Researcher: A helix-borne tryptophan, with an arginine beside it, marks this site on the transcription antiterminator LicT. We have a nanobody against it.

Target sequence: MTYHLVNAKSDVAQVQETIQITNLINGIIDIIQLQYSMQLDTSSFNYSRFISHLRILLVRFLRNKHRDEAPLDPAMLGFMKIKYSKAYETADRIAIYLQAKMNWTLDTDDKFYLVLHIWRVTSRQEN

Starting nanobody: QVQLVESGGGLVQPGGSLRLSCVDSRSISDFIIMNWYRQAPGKERELVAALFSDGAAFYADSVKGRFTISRDNAKNTVYLQMRDLKPEDTAVYYCNLYDIDYGRHGPWGQGTQVTVSS

Folding the sequences together gives this model.
Amino acid sequence: MTYHLVNAKSDVAQVQETIQITNLINGIIDIIQLQYSMQLDTSSFNYSRFISHLRILLVRFLRNKHRDEAPLDPAMLGFMKIKYSKAYETADRIAIYLQAKMNWTLDTDDKFYLVLHIWRVTSRQEN
Amino acid sequence: QVQLVESGGGLVQPGGSLRLSCVDSRSISDFIIMNWYRQAPGKERELVAALFSDGAAFYADSVKGRFTISRDNAKNTVYLQMRDLKPEDTAVYYCNLYDIDYGRHGPWGQGTQVTVSS
């Protein structure tokens, strides 16, 4: 009985987390597709990798986990703002969305990864 | 995981040149950024150059115009061509990659020592 009840609570929490994350991902995808005037290829390898990394990012925020990584050089983010400007702008819109929806604030490292993910999924869909 | 091995360091006079190599000992998937960092004694590790998967290159101001990062896909090797070397370039040089699948930098190698002495 106790094992069953513990598993039932874990299953419910996991389902609620999955639903919340899925809704956020759908919102993020909508922002990207609107910004790029394109439909992302949901069957592509790059799309699948993007979704996987989005889930990791969002779960980390939902659970308020610390990032244990060396900070990125701010000059790198400045370079990407110029070189990958459309992806950078899209990441800014997503940051606003997450702030409004969840009161989450993306740091520089989060934005850097998001820019790279957006750039990869929008420029290399054929993989 | 990915294991990177740096080589090509050595002792050189100011104004000299070296070419550093970074060889991936295993086949890796599509990584987004290959980086060169350096660390002088008593200093923080600093980014020197980065090569993005589309061929775009970033350089720190201190090395711009003197260093060139490049990649040979057939040899699975990333290079840092260093020209007009200066004593302040003396450091241990490390390559490292950002692989989107890992969500962070891959492991650091032991690096290769570059010493520029007058």
């Amino acid at each position: 009985m106790t094992y069953h009840l513990v598993n039932a609570k874990s299953d419910v929490a996991q389902v609620q987390e999955t639903i919340q994350i899925t809704n956020l991902i759908n919102g993020i995808i909508d922002i990207i597709q609107l910004q790029y005037s394109m439909q992302l290829d949901t069957s592509s390898f790059n799309y699948s990798r993007f979704i996987s990394h989005l889930r990791i990012l969002l779960v980390r925020f939902l659970r308020n986990k610390h990032r244990d990584e060396a900070p990125l050089d701010p000059a790198m983010l400045g370079f990407m703002k110029i070189k990958y400007s459309k992806a950078y702008e899209t990441a800014d819109r997503i940051a606003i969305y997450l702030q409004a929806k969840m009161n989450w604030t993306l740091d520089t490292d989060d934005k850097f990864y998001l820019v790279l993910h957006i750039w990869r999924v929008t420029s290399r869909q054929e993989n | 995981q990915v294991q990177l091995v740096e080589s090509g360091g050595g002792l050189v006079q100011p104004g000299g040149s070296l070419r550093l190599s970074c060889v991936d000992s295993r086949s890796i998937s599509d990584f987004i950024i290959m980086n060169w960092y350096r660390q002088a004694p008593g200093k923080e590790r600093e980014l020197v150059a980065a090569l993005f998967s589309d061929g775009a290159a970033f350089y720190a101001d201190s090395v711009k115009g003197r260093f060139t990062i490049s990649r040979d896909n057939a040899k699975n090797t990333v290079y840092l061509q260093m020209r007009d070397l200066k004593p302040e370039d003396t450091a241990v040089y490390y390559c490292n990659l950002y692989d989107i699948d890992y969500g962070r930098h891959g492991p650091w190698g032991q690096g290769t020592q570059v010493t520029v002495s007058s």

How should I read the mutations?

Modeller: All are in the nanobody, and numbering is sequential along each chain. Structures and outcomes alike are a model's predictions, plausible but untested by experiment. Each step is compared with the parent sequence, the best design so far.

Researcher: What does D to Q at position 101, in CDR3, do?

Modeller: It ranks lower. Glutamine keeps the hydrogen bond and packing with target H53 but loses the salt bridge to target R49, so the negative charge probably matters.

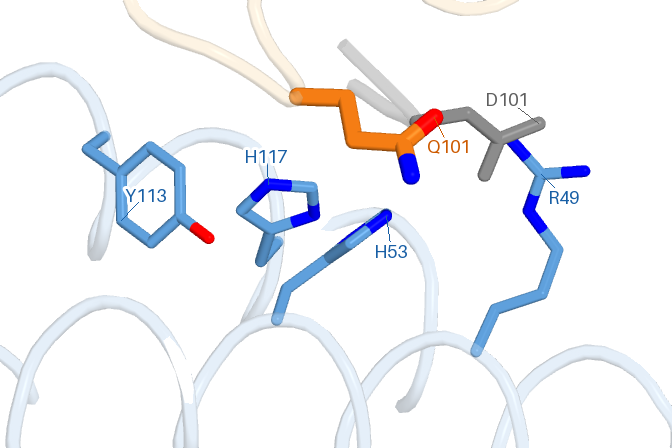
D to Q at position 101 near target R49 and H53, with the old side chain gray, the new one orange and target residues blue. These views use one predicted model apiece and draw its polar contacts as dashes; the discussion ignores those that don't recur across predictions.

Researcher: And S to P at position 53, in CDR2?

Modeller: Predicted affinity is higher, and this becomes the parent sequence. Serine only grazes target W119, and proline makes no lasting contact here. Elsewhere, binder F31 gains packing on W119, and binder D101 a salt bridge to target R120. Proline restricts the backbone, so it may help by shaping the loop.

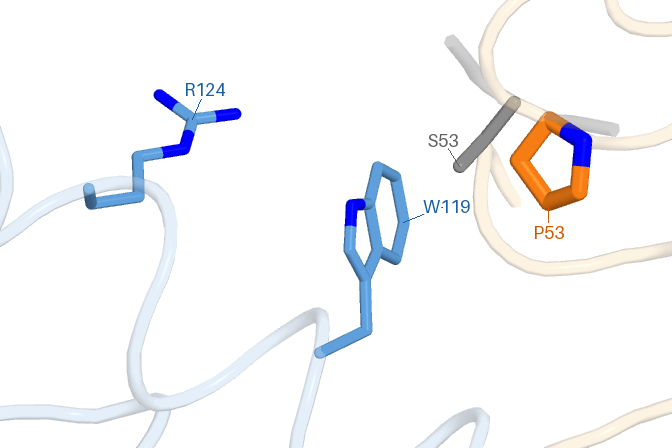
S to P at position 53, with target W119 and R124.

Researcher: F to I at position 52, with D to Y at position 101?

Modeller: The pair is inferior by the score. In CDR2, phenylalanine reaches target M76, F79, M80, Y84 and L116, while the smaller isoleucine reaches only the first two. Tyrosine finds other contacts but gives up the salt bridges to target R49 and R120, and the nanobody shifts. Either mutation could be responsible.

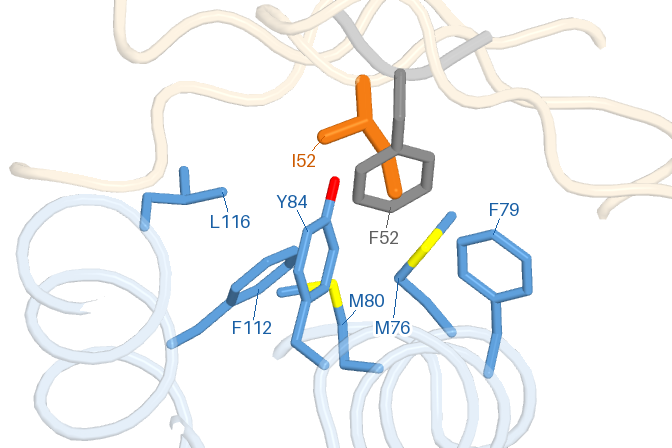
F to I at position 52, with target M76, F79, M80 and Y84.

Researcher: F to I at position 52 again, with D to E at position 54?

Modeller: That ranks far lower. Isoleucine again covers less of the hydrophobic patch. The longer glutamate forms salt bridges with target R120 and R124 but abandons aspartate's hydrogen bond and packing with target Y84. The new charge pairs apparently cannot offset the losses.

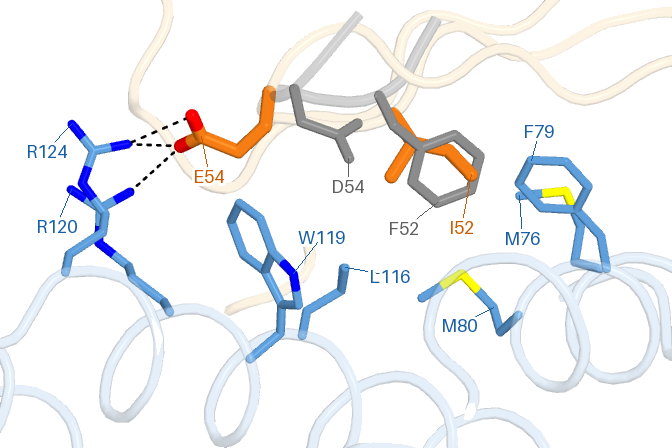
F to I at position 52 and D to E at position 54, with target M76, F79, R120 and R124.

Researcher: What about I to V at position 32, in CDR1?

Modeller: Predicted affinity is essentially unchanged, so the parent sequence stays. Neither side chain keeps in contact with the target.

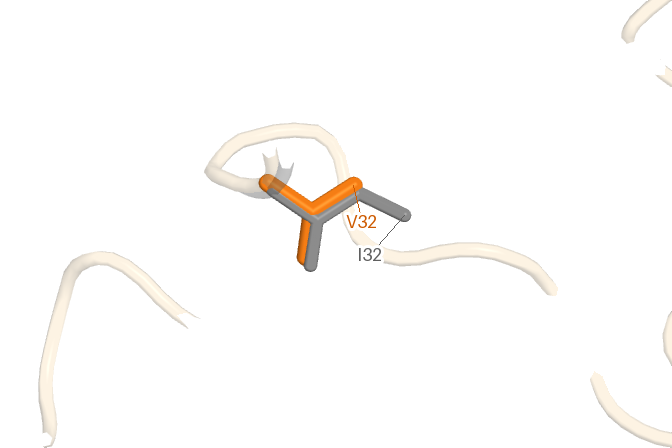
I to V at position 32, with no target residue near enough to draw.

Researcher: D to P at position 54, plus F to R at position 58?

Modeller: Together they are expected to reduce affinity greatly. Proline still lies against target W119 but loses Y84. Phenylalanine covers target A75, M76 and F79, whereas arginine touches only F79, and the binding position moves. A charge probably suits this greasy surface poorly, though the two effects cannot be separated.

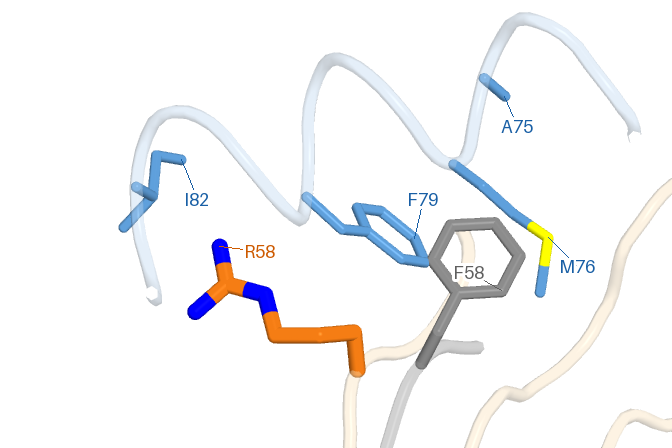
F to R at position 58, with target A75, M76 and F79.

Researcher: F to D at position 31 and M to K at position 34, both in CDR1?

Modeller: This design is superior by the score, and both mutations are carried forward. Phenylalanine rests on target L116, H117, W119 and R120. Aspartate instead forms salt bridges with target R49, R120 and R124, and binder Y37 gains a hydrogen bond to target D73. Charge matching is the likely explanation, but lysine could contribute indirectly, although neither residue at position 34 has a stable target contact.

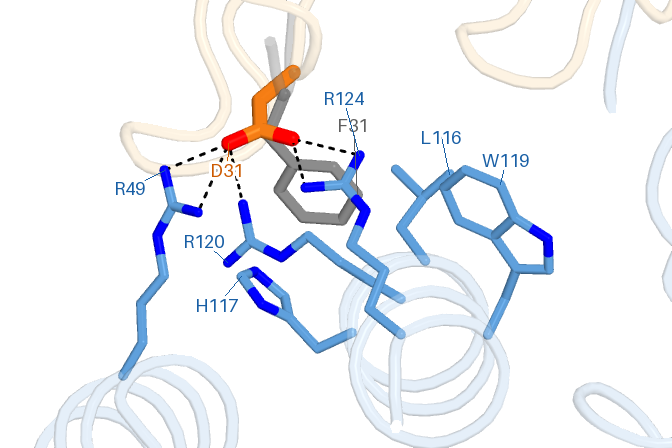
F to D at position 31, with target R49, W119, R120 and R124.

Researcher: How does A to L at position 56, in CDR2, fare?

Modeller: It ranks lower. Leucine keeps alanine's contact with target K83 and adds Y84, but binder D31 stops packing on target R120, and binder Y37 loses its hydrogen bond. The bulk may disturb the fit, though the contacts leave the cause unclear.

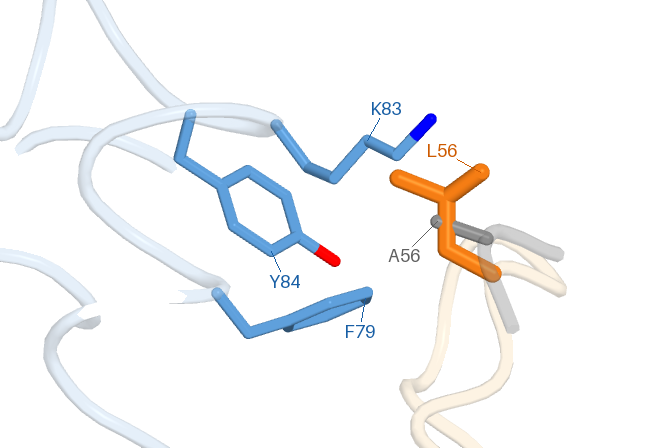
A to L at position 56, with target F79, K83 and Y84.

Researcher: D back to F at position 31, with F to Y at position 58?

Modeller: Predicted affinity drops. Position 31 recovers its old packing at the expense of the arginine salt bridges, and tyrosine at 58 loses target M76. Both could play a part.

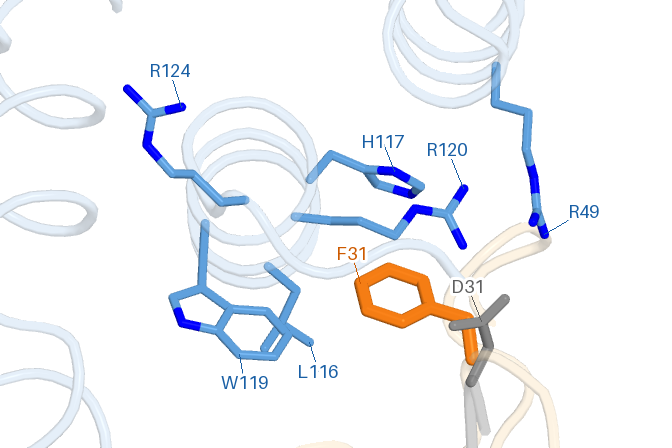
D to F at position 31, with target R49, W119, R120 and R124.

Researcher: D to S at position 31, and G to L at position 103 in CDR3?

Modeller: The combination is inferior by the score. Serine offers a hydrogen bond to target R120 in place of the salt bridges. Where glycine only brushes the target's loop, leucine packs on target E69 and Y113 and makes a backbone hydrogen bond with A70. The missing charge may outweigh those gains.

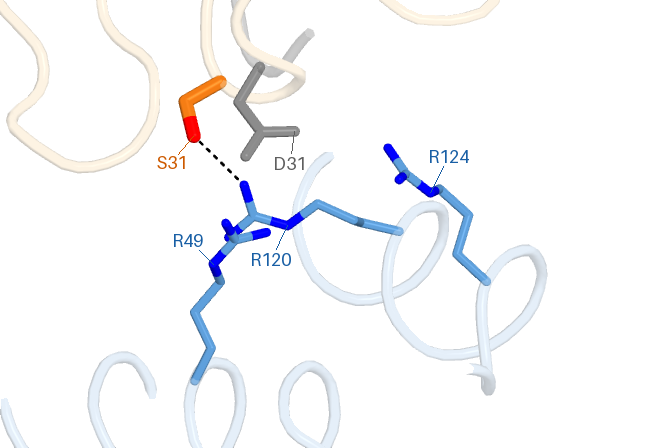
D to S at position 31, with target R49, R120 and R124.

Researcher: F to I at position 58, alone?

Modeller: That is expected to reduce affinity. Isoleucine holds target M76 and F79 but misses A75. A flat ring seems to cover this helix better than a branched chain.

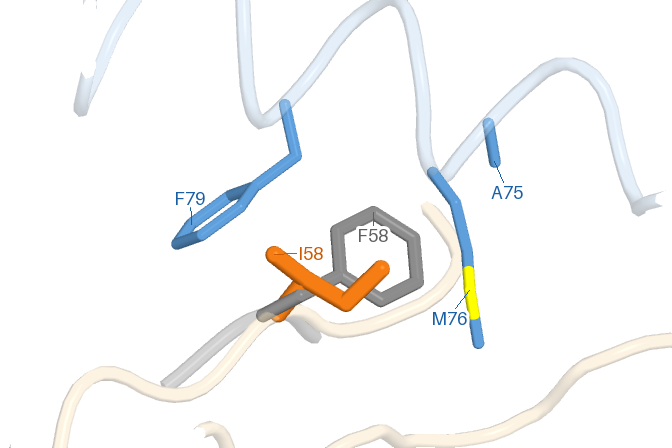
F to I at position 58, with target A75, M76 and F79.

Researcher: F to L at position 58, with G to I at position 103?

Modeller: They rank below the parent sequence. Leucine keeps phenylalanine's partners, and isoleucine adds packing on target Y113, so their own contacts do not explain it. Losing the ring or glycine's flexibility might.

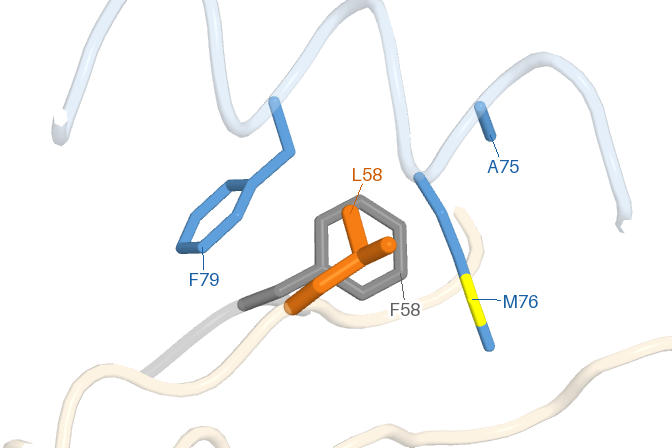
F to L at position 58, with target A75, M76 and F79.

Researcher: Y to L at position 98, in CDR3?

Modeller: It ranks about level and is not kept. Both residues pack on target L72, and leucine adds F112. Binder Y37 loses its hydrogen bond here too, so that loss alone need not mean a lower rank.

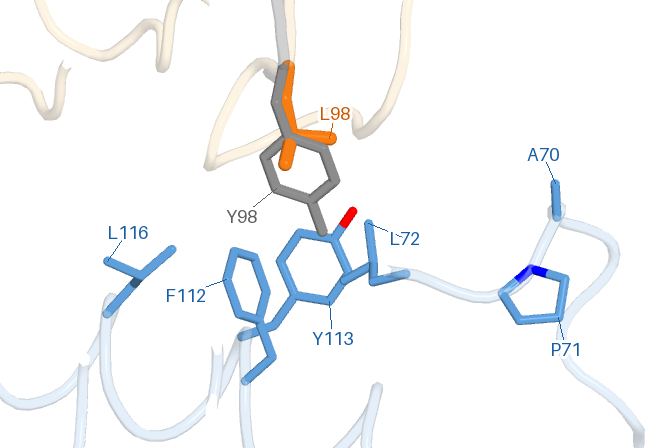
Y to L at position 98, with target L72 and F112.

Researcher: Y to R at position 102 and H to Y at position 105, both in CDR3?

Modeller: These are expected to enhance affinity, and both join the parent sequence. Position 102 goes from skimming target E69 to no persistent contact. At 105, histidine hardly reaches the target's loop, while tyrosine packs on its A70 and hydrogen bonds to the backbone of P71 and D73. That anchoring is the likelier cause, although neither mutation appears alone.

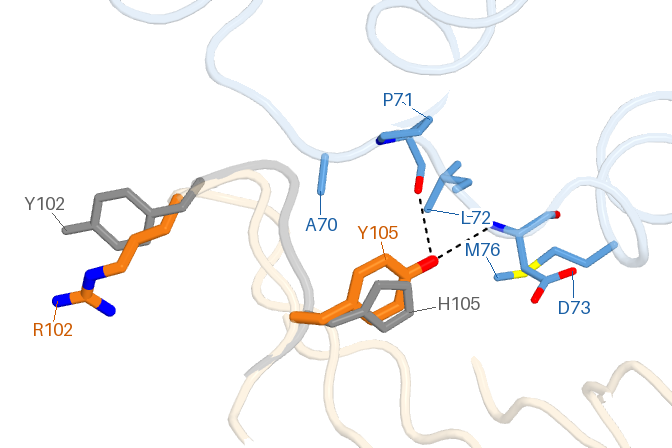
H to Y at position 105 and Y to R at position 102, with target A70, P71 and D73.

Researcher: D to I at position 54, with Y to L at position 98?

Modeller: Predicted affinity is lower. Isoleucine still packs on target Y84 and W119, but hydrogen bonds to Y84 only through its backbone. In this parent sequence, binder Y98 hydrogen bonds to the backbone of target A70. Leucine loses that bond while gaining packing on target F112 and Y113, so its earlier neutrality may no longer hold.

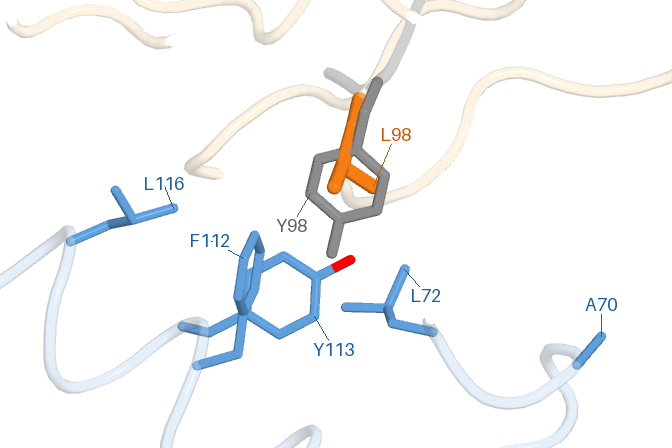
Y to L at position 98, with target A70, L72, F112 and Y113.

Researcher: Which design is best overall?

Modeller: The one carrying P53, D31, K34, R102 and Y105. It ranks far higher than the start, and its interface is predicted with confidence.

Final nanobody: QVQLVESGGGLVQPGGSLRLSCVDSRSISDDIIKNWYRQAPGKERELVAALFPDGAAFYADSVKGRFTISRDNAKNTVYLQMRDLKPEDTAVYYCNLYDIDRGRYGPWGQGTQVTVSS

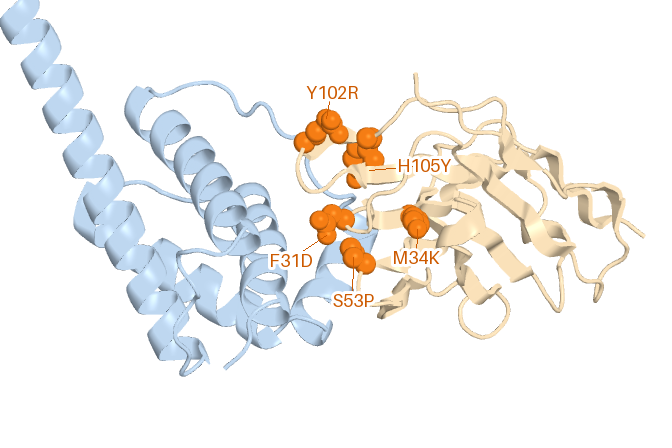
The final complex, with the target pale blue, the binder pale orange and side chains that differ from the start as orange spheres.

Researcher: So what does this target want from a binder?

Modeller: The predictions favor aspartates at binder positions 31 and 101, facing the cluster of target R49, R120 and R124. They favor phenylalanines at 52 and 58 over the hydrophobic patch around target M76 and F79. In the same binder loop, they prefer proline at 53, a small alanine at 56, and aspartate at 54 to hydrogen bond with target Y84. Binder tyrosines 37, 98 and 105 hold the target's loop from A70 to D73, while isoleucines 33 and 100 cover target L116.

They argue against neutralizing the aspartates, replacing the phenylalanines or enlarging position 56, and perhaps 103, though much of that evidence comes from paired mutations. Extra contacts alone do not ensure higher predicted affinity.